Researcher: A leucine on a target helix, ringed by binder side chains, marks this site on a bacterial polymerase beta nucleotidyltransferase domain-containing protein.

The target is: MRFLKVITSRDGRPINFSEIESPLNKLCKKFNILLLYLFGSYALGYANRLSDLDIAFLPKEEFNLDKTLNLLAELQTIFQEEAIDLVDLSKAPLTLIHRVLKEGRCLYACNLRKKIEFESKNETLYYDTAPLRKDYFSALERRIKNGTFGYR

The starting design, a 79-residue minibinder, is: PESPEERKRRRRRRLDRDAAEMVRAGRLSPEKQAEAYEFFVELVQGYTRRFLRLVIAGLAERPGDEAFDELVRDFRALR

Modelled complex:
Amino acid sequence: MRFLKVITSRDGRPINFSEIESPLNKLCKKFNILLLYLFGSYALGYANRLSDLDIAFLPKEEFNLDKTLNLLAELQTIFQEEAIDLVDLSKAPLTLIHRVLKEGRCLYACNLRKKIEFESKNETLYYDTAPLRKDYFSALERRIKNGTFGYR
Amino acid sequence: PESPEERKRRRRRRLDRDAAEMVRAGRLSPEKQAEAYEFFVELVQGYTRRFLRLVIAGLAERPGDEAFDELVRDFRALR
Repeated sequence: MRFLKVITSRDGRPINFSEIESPLNKLCKKFNILLLYLFGSYALGYANRLSDLDIAFLPKEEFNLDKTLNLLAELQTIFQEEAIDLVDLSKAPLTLIHRVLKEGRCLYACNLRKKIEFESKNETLYYDTAPLRKDYFSALERRIKNGTFGYR
Repeated sequence: PESPEERKRRRRRRLDRDAAEMVRAGRLSPEKQAEAYEFFVELVQGYTRRFLRLVIAGLAERPGDEAFDELVRDFRALR
């Protein structure tokens, strides 16, 4: 199921998801992708010309960096957009997975059952571990934020 | 128009520059540099580039091998 019909690329060009759906499906099958999501500012509708197109994927089997870069290059061709930030959900922390599921829109699922299982499992785990994770995540955010100059 | 293979090579060069910047910004010893590159490869696959830029900036503010080791432990604890 598609959330968006169209998004606006970085340079103002419309990207119609129903027109790229077939090449996206073929690409996901080629790379054994179980799930593909759009998330971030494009998914939420406030992207601007400085925004990256945030895409997350769940592979069936582990990707190394080389395979990930191959996937990225083909996504850049399909979206006609160089500024894509690609995240492997099998390697992402729970907080980023939660953000993808909360903000994101599913662009491809190998089947509905896999989508439901992944989303249910990760949301349950996210909320069940929130007290423990809050301590770790808060400390890490403070260190990164306090250690970054110019991001205030 | 750039081919997919050319896009991949250009992205690889950008990643190599970012990894080198991380090592330099953290003022990491030569003994730590291989570990730092391996950690960077881990980060780039599971995190957004914006987050990676924040990590690099944070290491610049608090450099050294010990600070880097703490950061790696914190990231891996988040899983």

Modeller: That is target Leu69, which meets the binder's first helix. All the structures and binding effects here are computed, not measured. Each candidate modifies the working design, meaning the best so far, and is compared with it.

Researcher: Binder Leu54, in helix 3, rests against target Ile144. Should leucine 54 to glutamine go into affinity maturation?

Modeller: Optional; predicted binding is about the same, so leucine stays. Glutamine only grazes target Ile144 and Thr148, suggesting that this hydrophobic contact contributes little.

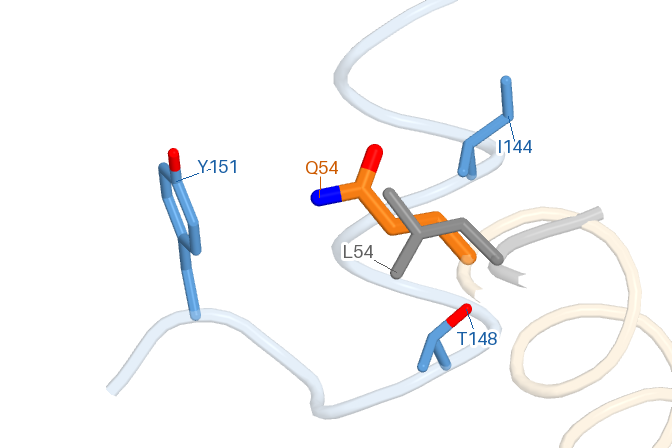
Leucine 54 to glutamine, with the old side chain gray, the new one orange, and target Ile144, Thr148 and Tyr151 blue. Throughout, dashed lines are the polar contacts of just the one model drawn; the text follows the consensus of the predictions, so the two can differ.

Researcher: In the binder's loops, Thr48 contacts target Phe39 and Asp85, while Arg79 brushes target Ala92, Pro93 and Leu94. Would threonine 48 to lysine with arginine 79 to isoleucine be an upgrade?

Modeller: No, a large predicted downgrade, with no reliable placement of the binder. Lysine may be too long for threonine's space, but either substitution could be responsible.

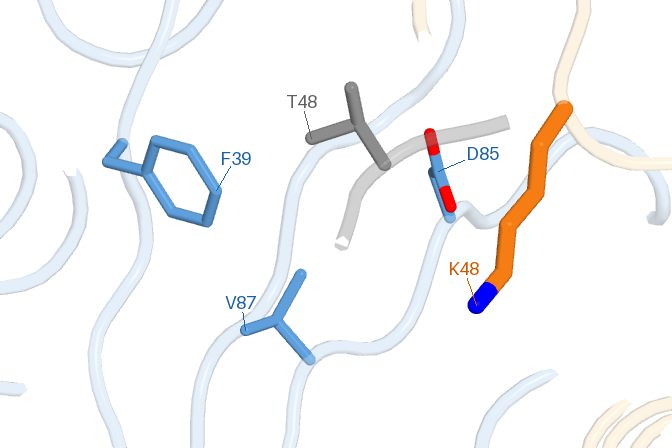
Threonine 48 to lysine, overlaid on the earlier pose, with target Phe39, Asp85 and Val87.

Researcher: Binder Gln45, in helix 2, hydrogen-bonds to target Lys91 and the backbones of target Leu65 and Asp88. How is binding affected by glutamine 45 to valine?

Modeller: Very negatively, in the prediction, and no dependable complex emerges. Short, nonpolar valine cannot make glutamine's side-chain hydrogen bonds, which probably anchor this helix.

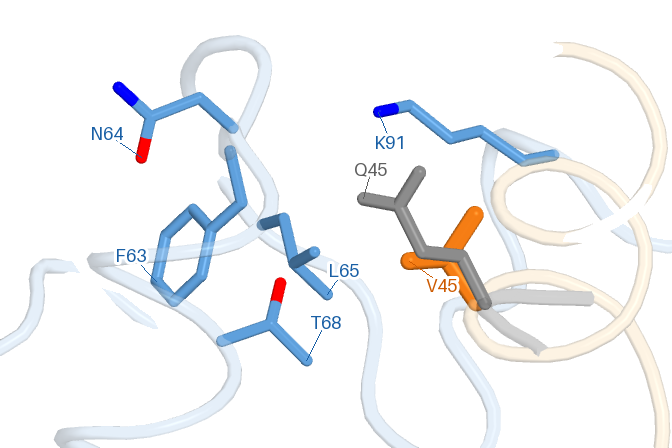
Glutamine 45 to valine, with target Phe63, Asn64, Leu65, Thr68 and Lys91.

Researcher: Binder Glu2, in the opening loop, has no steady target partner. Does glutamate 2 to leucine belong in affinity maturation?

Modeller: Yes; it is predicted to boost binding and joins the working design. Leucine only skims target Glu82, so the benefit may come from removing a negative charge near that acid.

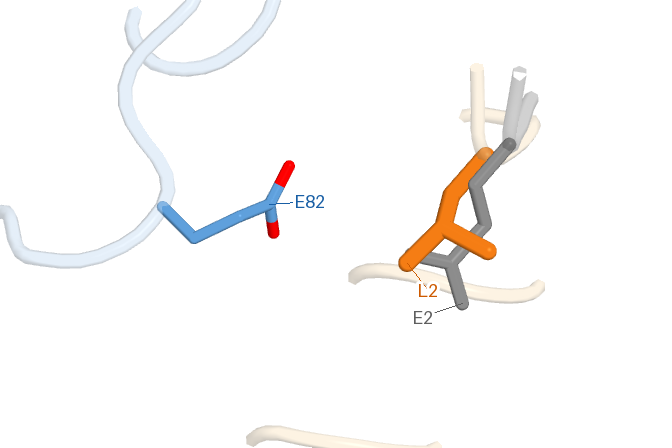
Glutamate 2 to leucine, with target Glu82.

Researcher: Binder Lys8, in helix 1, forms a salt bridge with target Asp66 and contacts target Leu69 and Asn70; binder Gln45 bonds to target Lys91. Suppose we combine lysine 8 to histidine and glutamine 45 to histidine. An upgrade?

Modeller: No, a steep modelled downgrade. Both histidines still touch the target, but the salt bridge and the Lys91 hydrogen bond disappear. Either loss could matter.

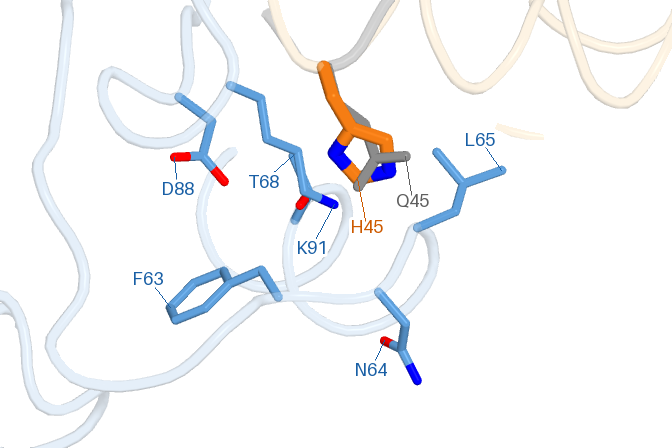
Glutamine 45 to histidine, with target Phe63, Asn64, Leu65, Thr68, Asp88 and Lys91.

Researcher: Binder Thr48 lies against target Phe39. How does threonine 48 to leucine affect binding?

Modeller: Predicted binding suffers badly, and the binder's position becomes uncertain. Although leucine often suits an aromatic neighbour, this space may be too tight for it.

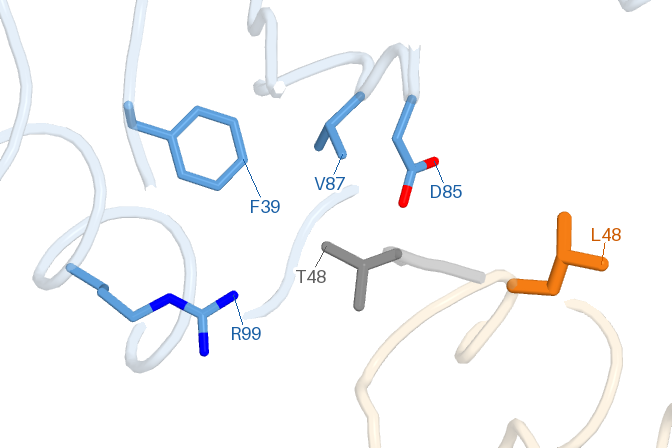
Threonine 48 to leucine, overlaid on the earlier pose, with target Phe39, Asp85, Val87 and Arg99.

Researcher: At that same contact, should threonine 48 to serine go forward?

Modeller: No; it is expected to undermine binding, though less severely. Serine leaves target Phe39 and only brushes target Asp85 and Val87. It keeps the hydroxyl, so threonine's methyl group probably supplies useful packing.

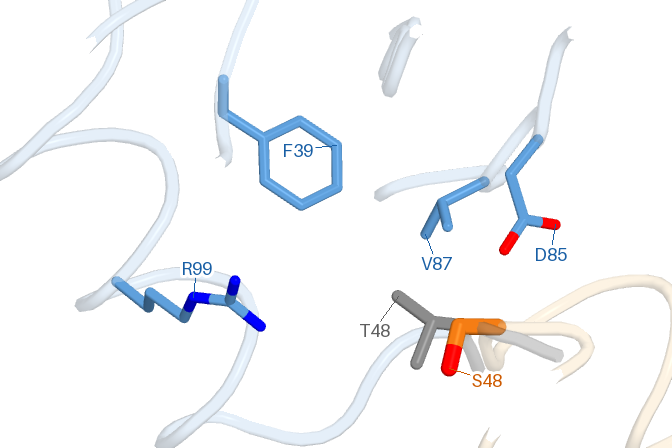
Threonine 48 to serine, with target Phe39, Asp85, Val87 and Arg99.

Researcher: Binder Gly46, ending helix 2, lightly touches the target around Val87, Asp88 and Ala92; binder Arg79 now bonds to target Lys91's backbone. Would glycine 46 to phenylalanine with arginine 79 to glutamate be an upgrade?

Modeller: No, a major computed downgrade, without a trustworthy bound arrangement. A ring may not fit where glycine sits, though the glutamate could also contribute.

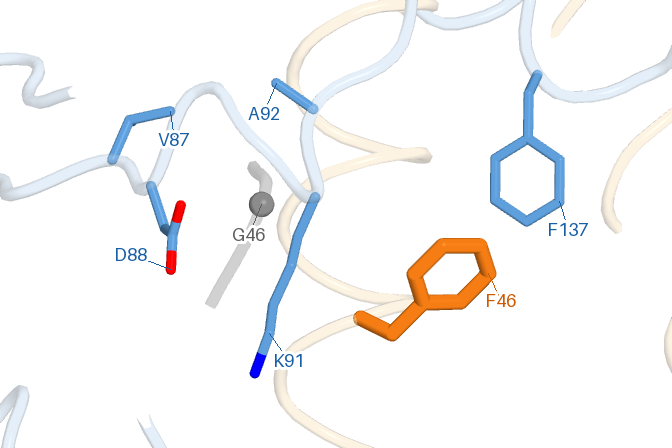
Glycine 46 to phenylalanine, overlaid on the earlier pose, with target Val87, Asp88, Lys91, Ala92 and Phe137.

Researcher: Near that glycine, binder Arg49 in helix 3 bonds through its backbone to target Asp85. How is binding affected by glycine 46 to serine with arginine 49 to lysine?

Modeller: Negatively, as modelled. Serine bonds to target Lys91's backbone and lysine adds a salt bridge with target Asp52, but binder Arg11 loses its bond to target Ile84's backbone. The new contacts may cost a good fit elsewhere; neither substitution is isolated.

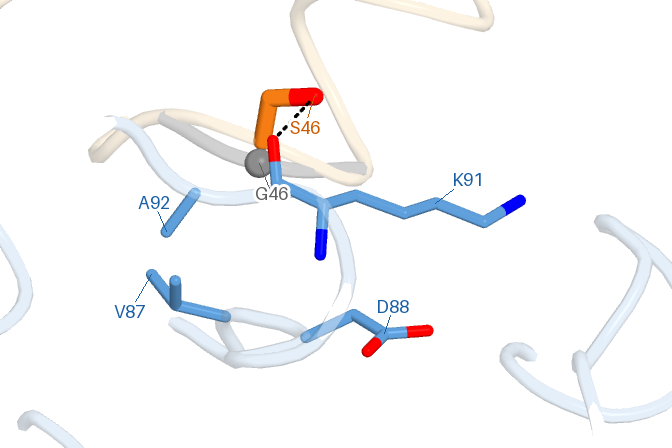
Glycine 46 to serine, with target Val87, Asp88, Lys91 and Ala92.

Researcher: Binder Glu61, in helix 3, just reaches target Phe149. Should glutamate 61 to lysine enter affinity maturation?

Modeller: Yes; predicted binding rises greatly, and the working design takes it. Lysine bonds to target Lys145's backbone and rests on target Gly147, while binder Arg62 gains contacts with target Phe149 and Tyr151. A positive charge probably suits the exposed carbonyls where this target helix ends.

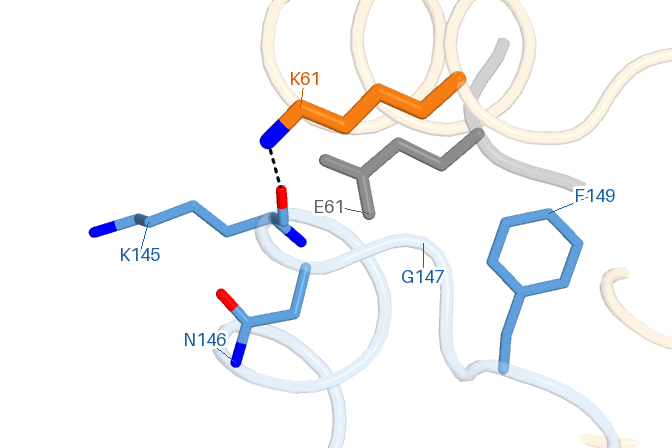
Glutamate 61 to lysine, with target Lys145, Asn146, Gly147 and Phe149.

Researcher: From its loop, binder Arg62 now touches both those aromatics and bonds to target Phe149's backbone. Suppose we change arginine 62 to methionine. An upgrade?

Modeller: No, a predicted downgrade. Methionine lies against target Gly147 and Tyr151, but the hydrogen bond goes, as does binder Asp74's bond to target Gly150. Packing alone seems a poor replacement.

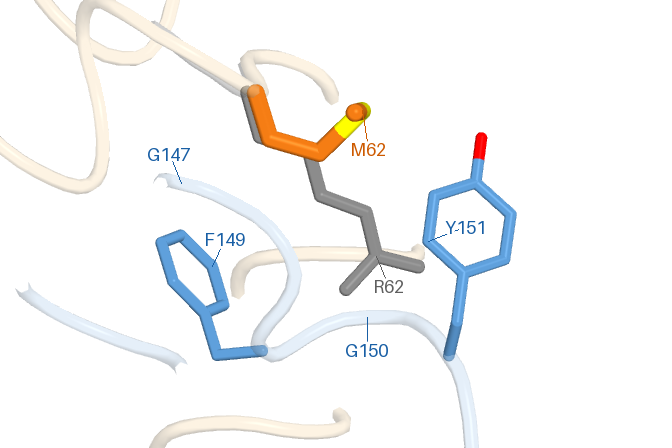
Arginine 62 to methionine, with target Gly147, Phe149, Gly150 and Tyr151.

Researcher: Binder Arg7, in helix 1, bonds to target Thr77 and pairs with target Glu82; binder Gln45 holds target Leu65, Asp88 and Lys91. How do arginine 7 to threonine and glutamine 45 to arginine affect binding?

Modeller: Very negatively, by prediction, leaving no convincing docked structure. Threonine cannot form the salt bridge, and arginine may crowd or repel target Lys91. Their shares are unknown.

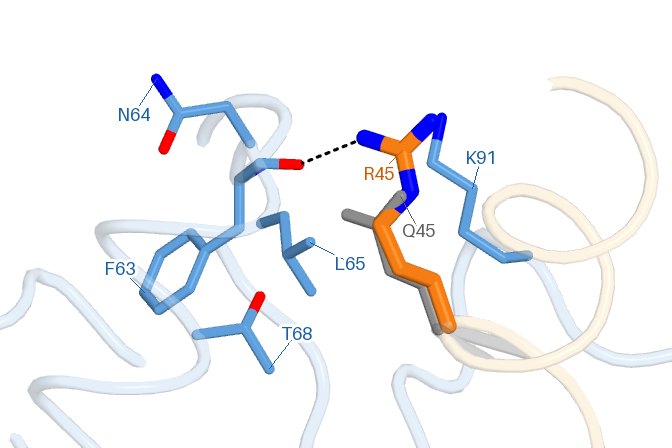
Glutamine 45 to arginine, with target Phe63, Asn64, Leu65, Thr68 and Lys91.

Researcher: Binder Leu54 currently leans on target Lys145. Is leucine 54 to proline one for affinity maturation?

Modeller: No; it sharply undermines computed binding. Proline makes no lasting target contact, and contacts shift elsewhere. Since glutamine is tolerated here, the likely cause is proline distorting helix 3.

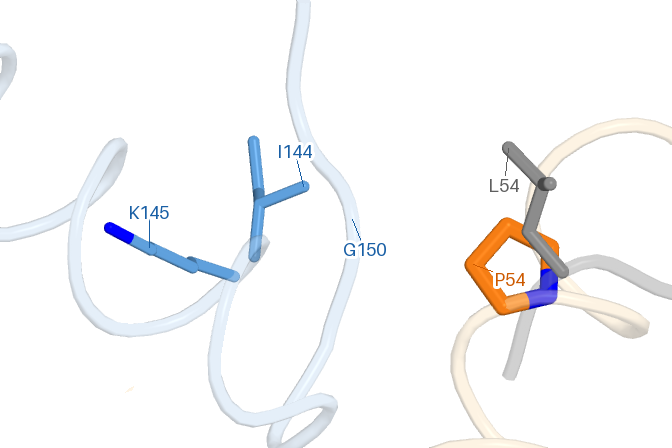
Leucine 54 to proline, with target Ile144, Lys145 and Gly150.

Researcher: Binder Gly46 sits close to target Asp88, and binder Phe51, in helix 3, covers target Ile144. Would glycine 46 to aspartate with phenylalanine 51 to lysine be an upgrade?

Modeller: No, a severe predicted downgrade, with the binding geometry unresolved. Aspartate may bring bulk and like charge against target Asp88, while lysine gives up an aromatic surface. Either might be enough.

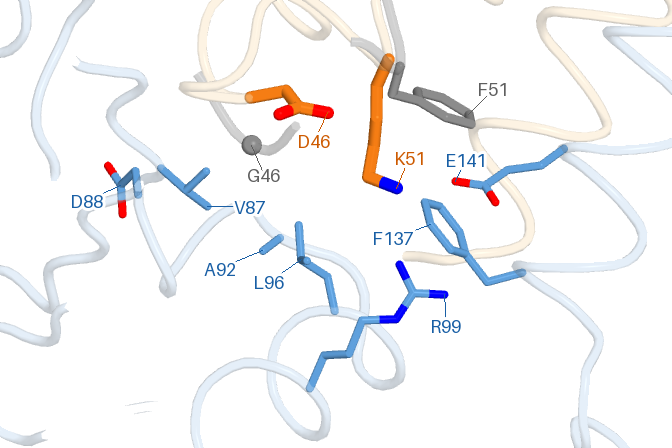
Glycine 46 to aspartate and phenylalanine 51 to lysine, overlaid on the earlier pose, with target Val87, Asp88, Ala92, Leu96, Arg99, Phe137 and Glu141.

Researcher: Binder Arg12, in helix 1, grazes target Leu65 and Leu69; binder Phe75, in helix 4, presses on target Leu140. How is binding affected by arginine 12 to lysine with phenylalanine 75 to valine?

Modeller: Positively, in the prediction, and both enter the working design. Lysine settles against target Leu69, while valine hardly reaches target Leu140. Binder Gln45 trades its bond to target Lys91 for bonds to target Asn64 and Thr68, and binder Arg50 pairs with target Glu141, though binder Thr48 leaves target Phe39. The binder may be seating differently, but neither substitution can take sole credit.

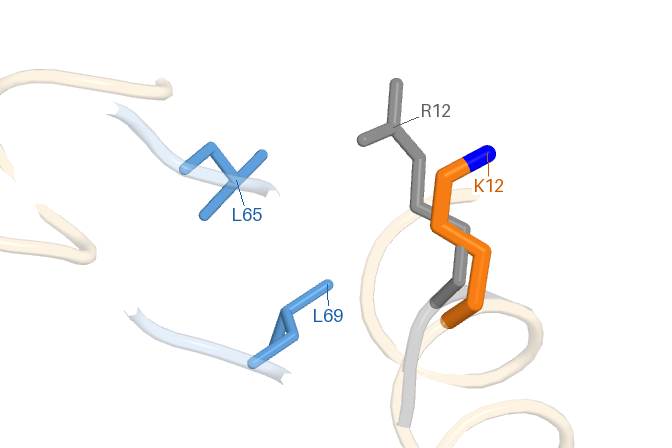
Arginine 12 to lysine, with target Leu65 and Leu69.

Researcher: Binder Arg73, in helix 4, sits near the like charge of target Arg152. Should arginine 73 to glutamate go forward?

Modeller: Optional; modelled binding seems unaffected, so arginine stays. Glutamate makes only glancing contact with target Arg152, and water may screen either charge.

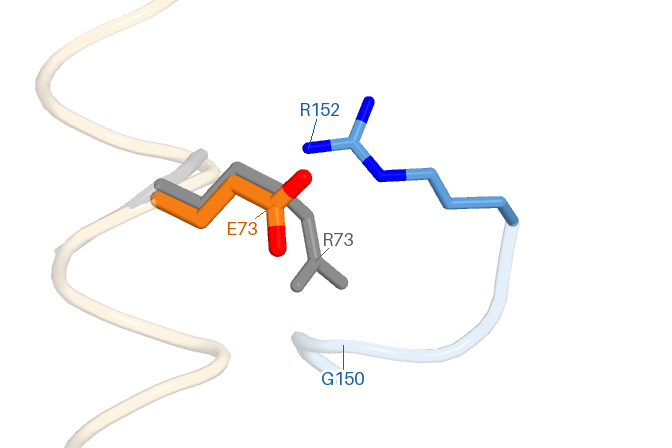
Arginine 73 to glutamate, with target Gly150 and Arg152.

Researcher: Which design comes out best overall?

Modeller: The one carrying glutamate 2 to leucine, arginine 12 to lysine, glutamate 61 to lysine and phenylalanine 75 to valine. It is predicted to bind far better than the start, with a confidently modelled interface.

Its sequence is: PLSPEERKRRRKRRLDRDAAEMVRAGRLSPEKQAEAYEFFVELVQGYTRRFLRLVIAGLAKRPGDEAFDELVRDVRALR

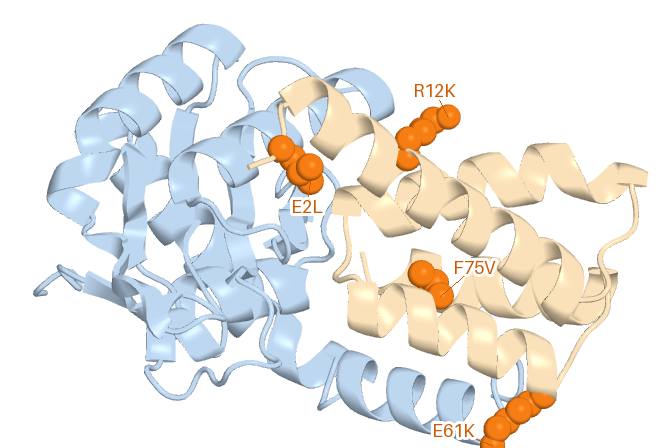
The final complex, with the target pale blue, the binder pale orange and side chains that differ from the start as orange spheres.

Researcher: What does this target want from a binder?

Modeller: Centrally, the predictions favor binder Gln45, hydrogen-bonding around target Asn64 and Thr68, and binder Thr48, which outperforms both leucine and serine. Glycine looks safest at binder position 46, although that evidence comes only from paired substitutions.

On one flank, binder Arg7 and Lys8 pair with target Glu82 and Asp66, while binder Lys12 and Leu15 cover target Leu69, and leucine beats glutamate at binder position 2. On the other, binder Phe51, Leu71 and Leu78 cover the hydrophobic patch around target Phe137 and Ile144. Beside it, the predictions favor long, positive hydrogen-bond donors at binder positions 61 and 62, reaching the target's backbone.

They argue against added bulk at binder positions 46 and 48, proline within helix 3, and giving up the side-chain hydrogen bonds of binder Gln45 or Arg62.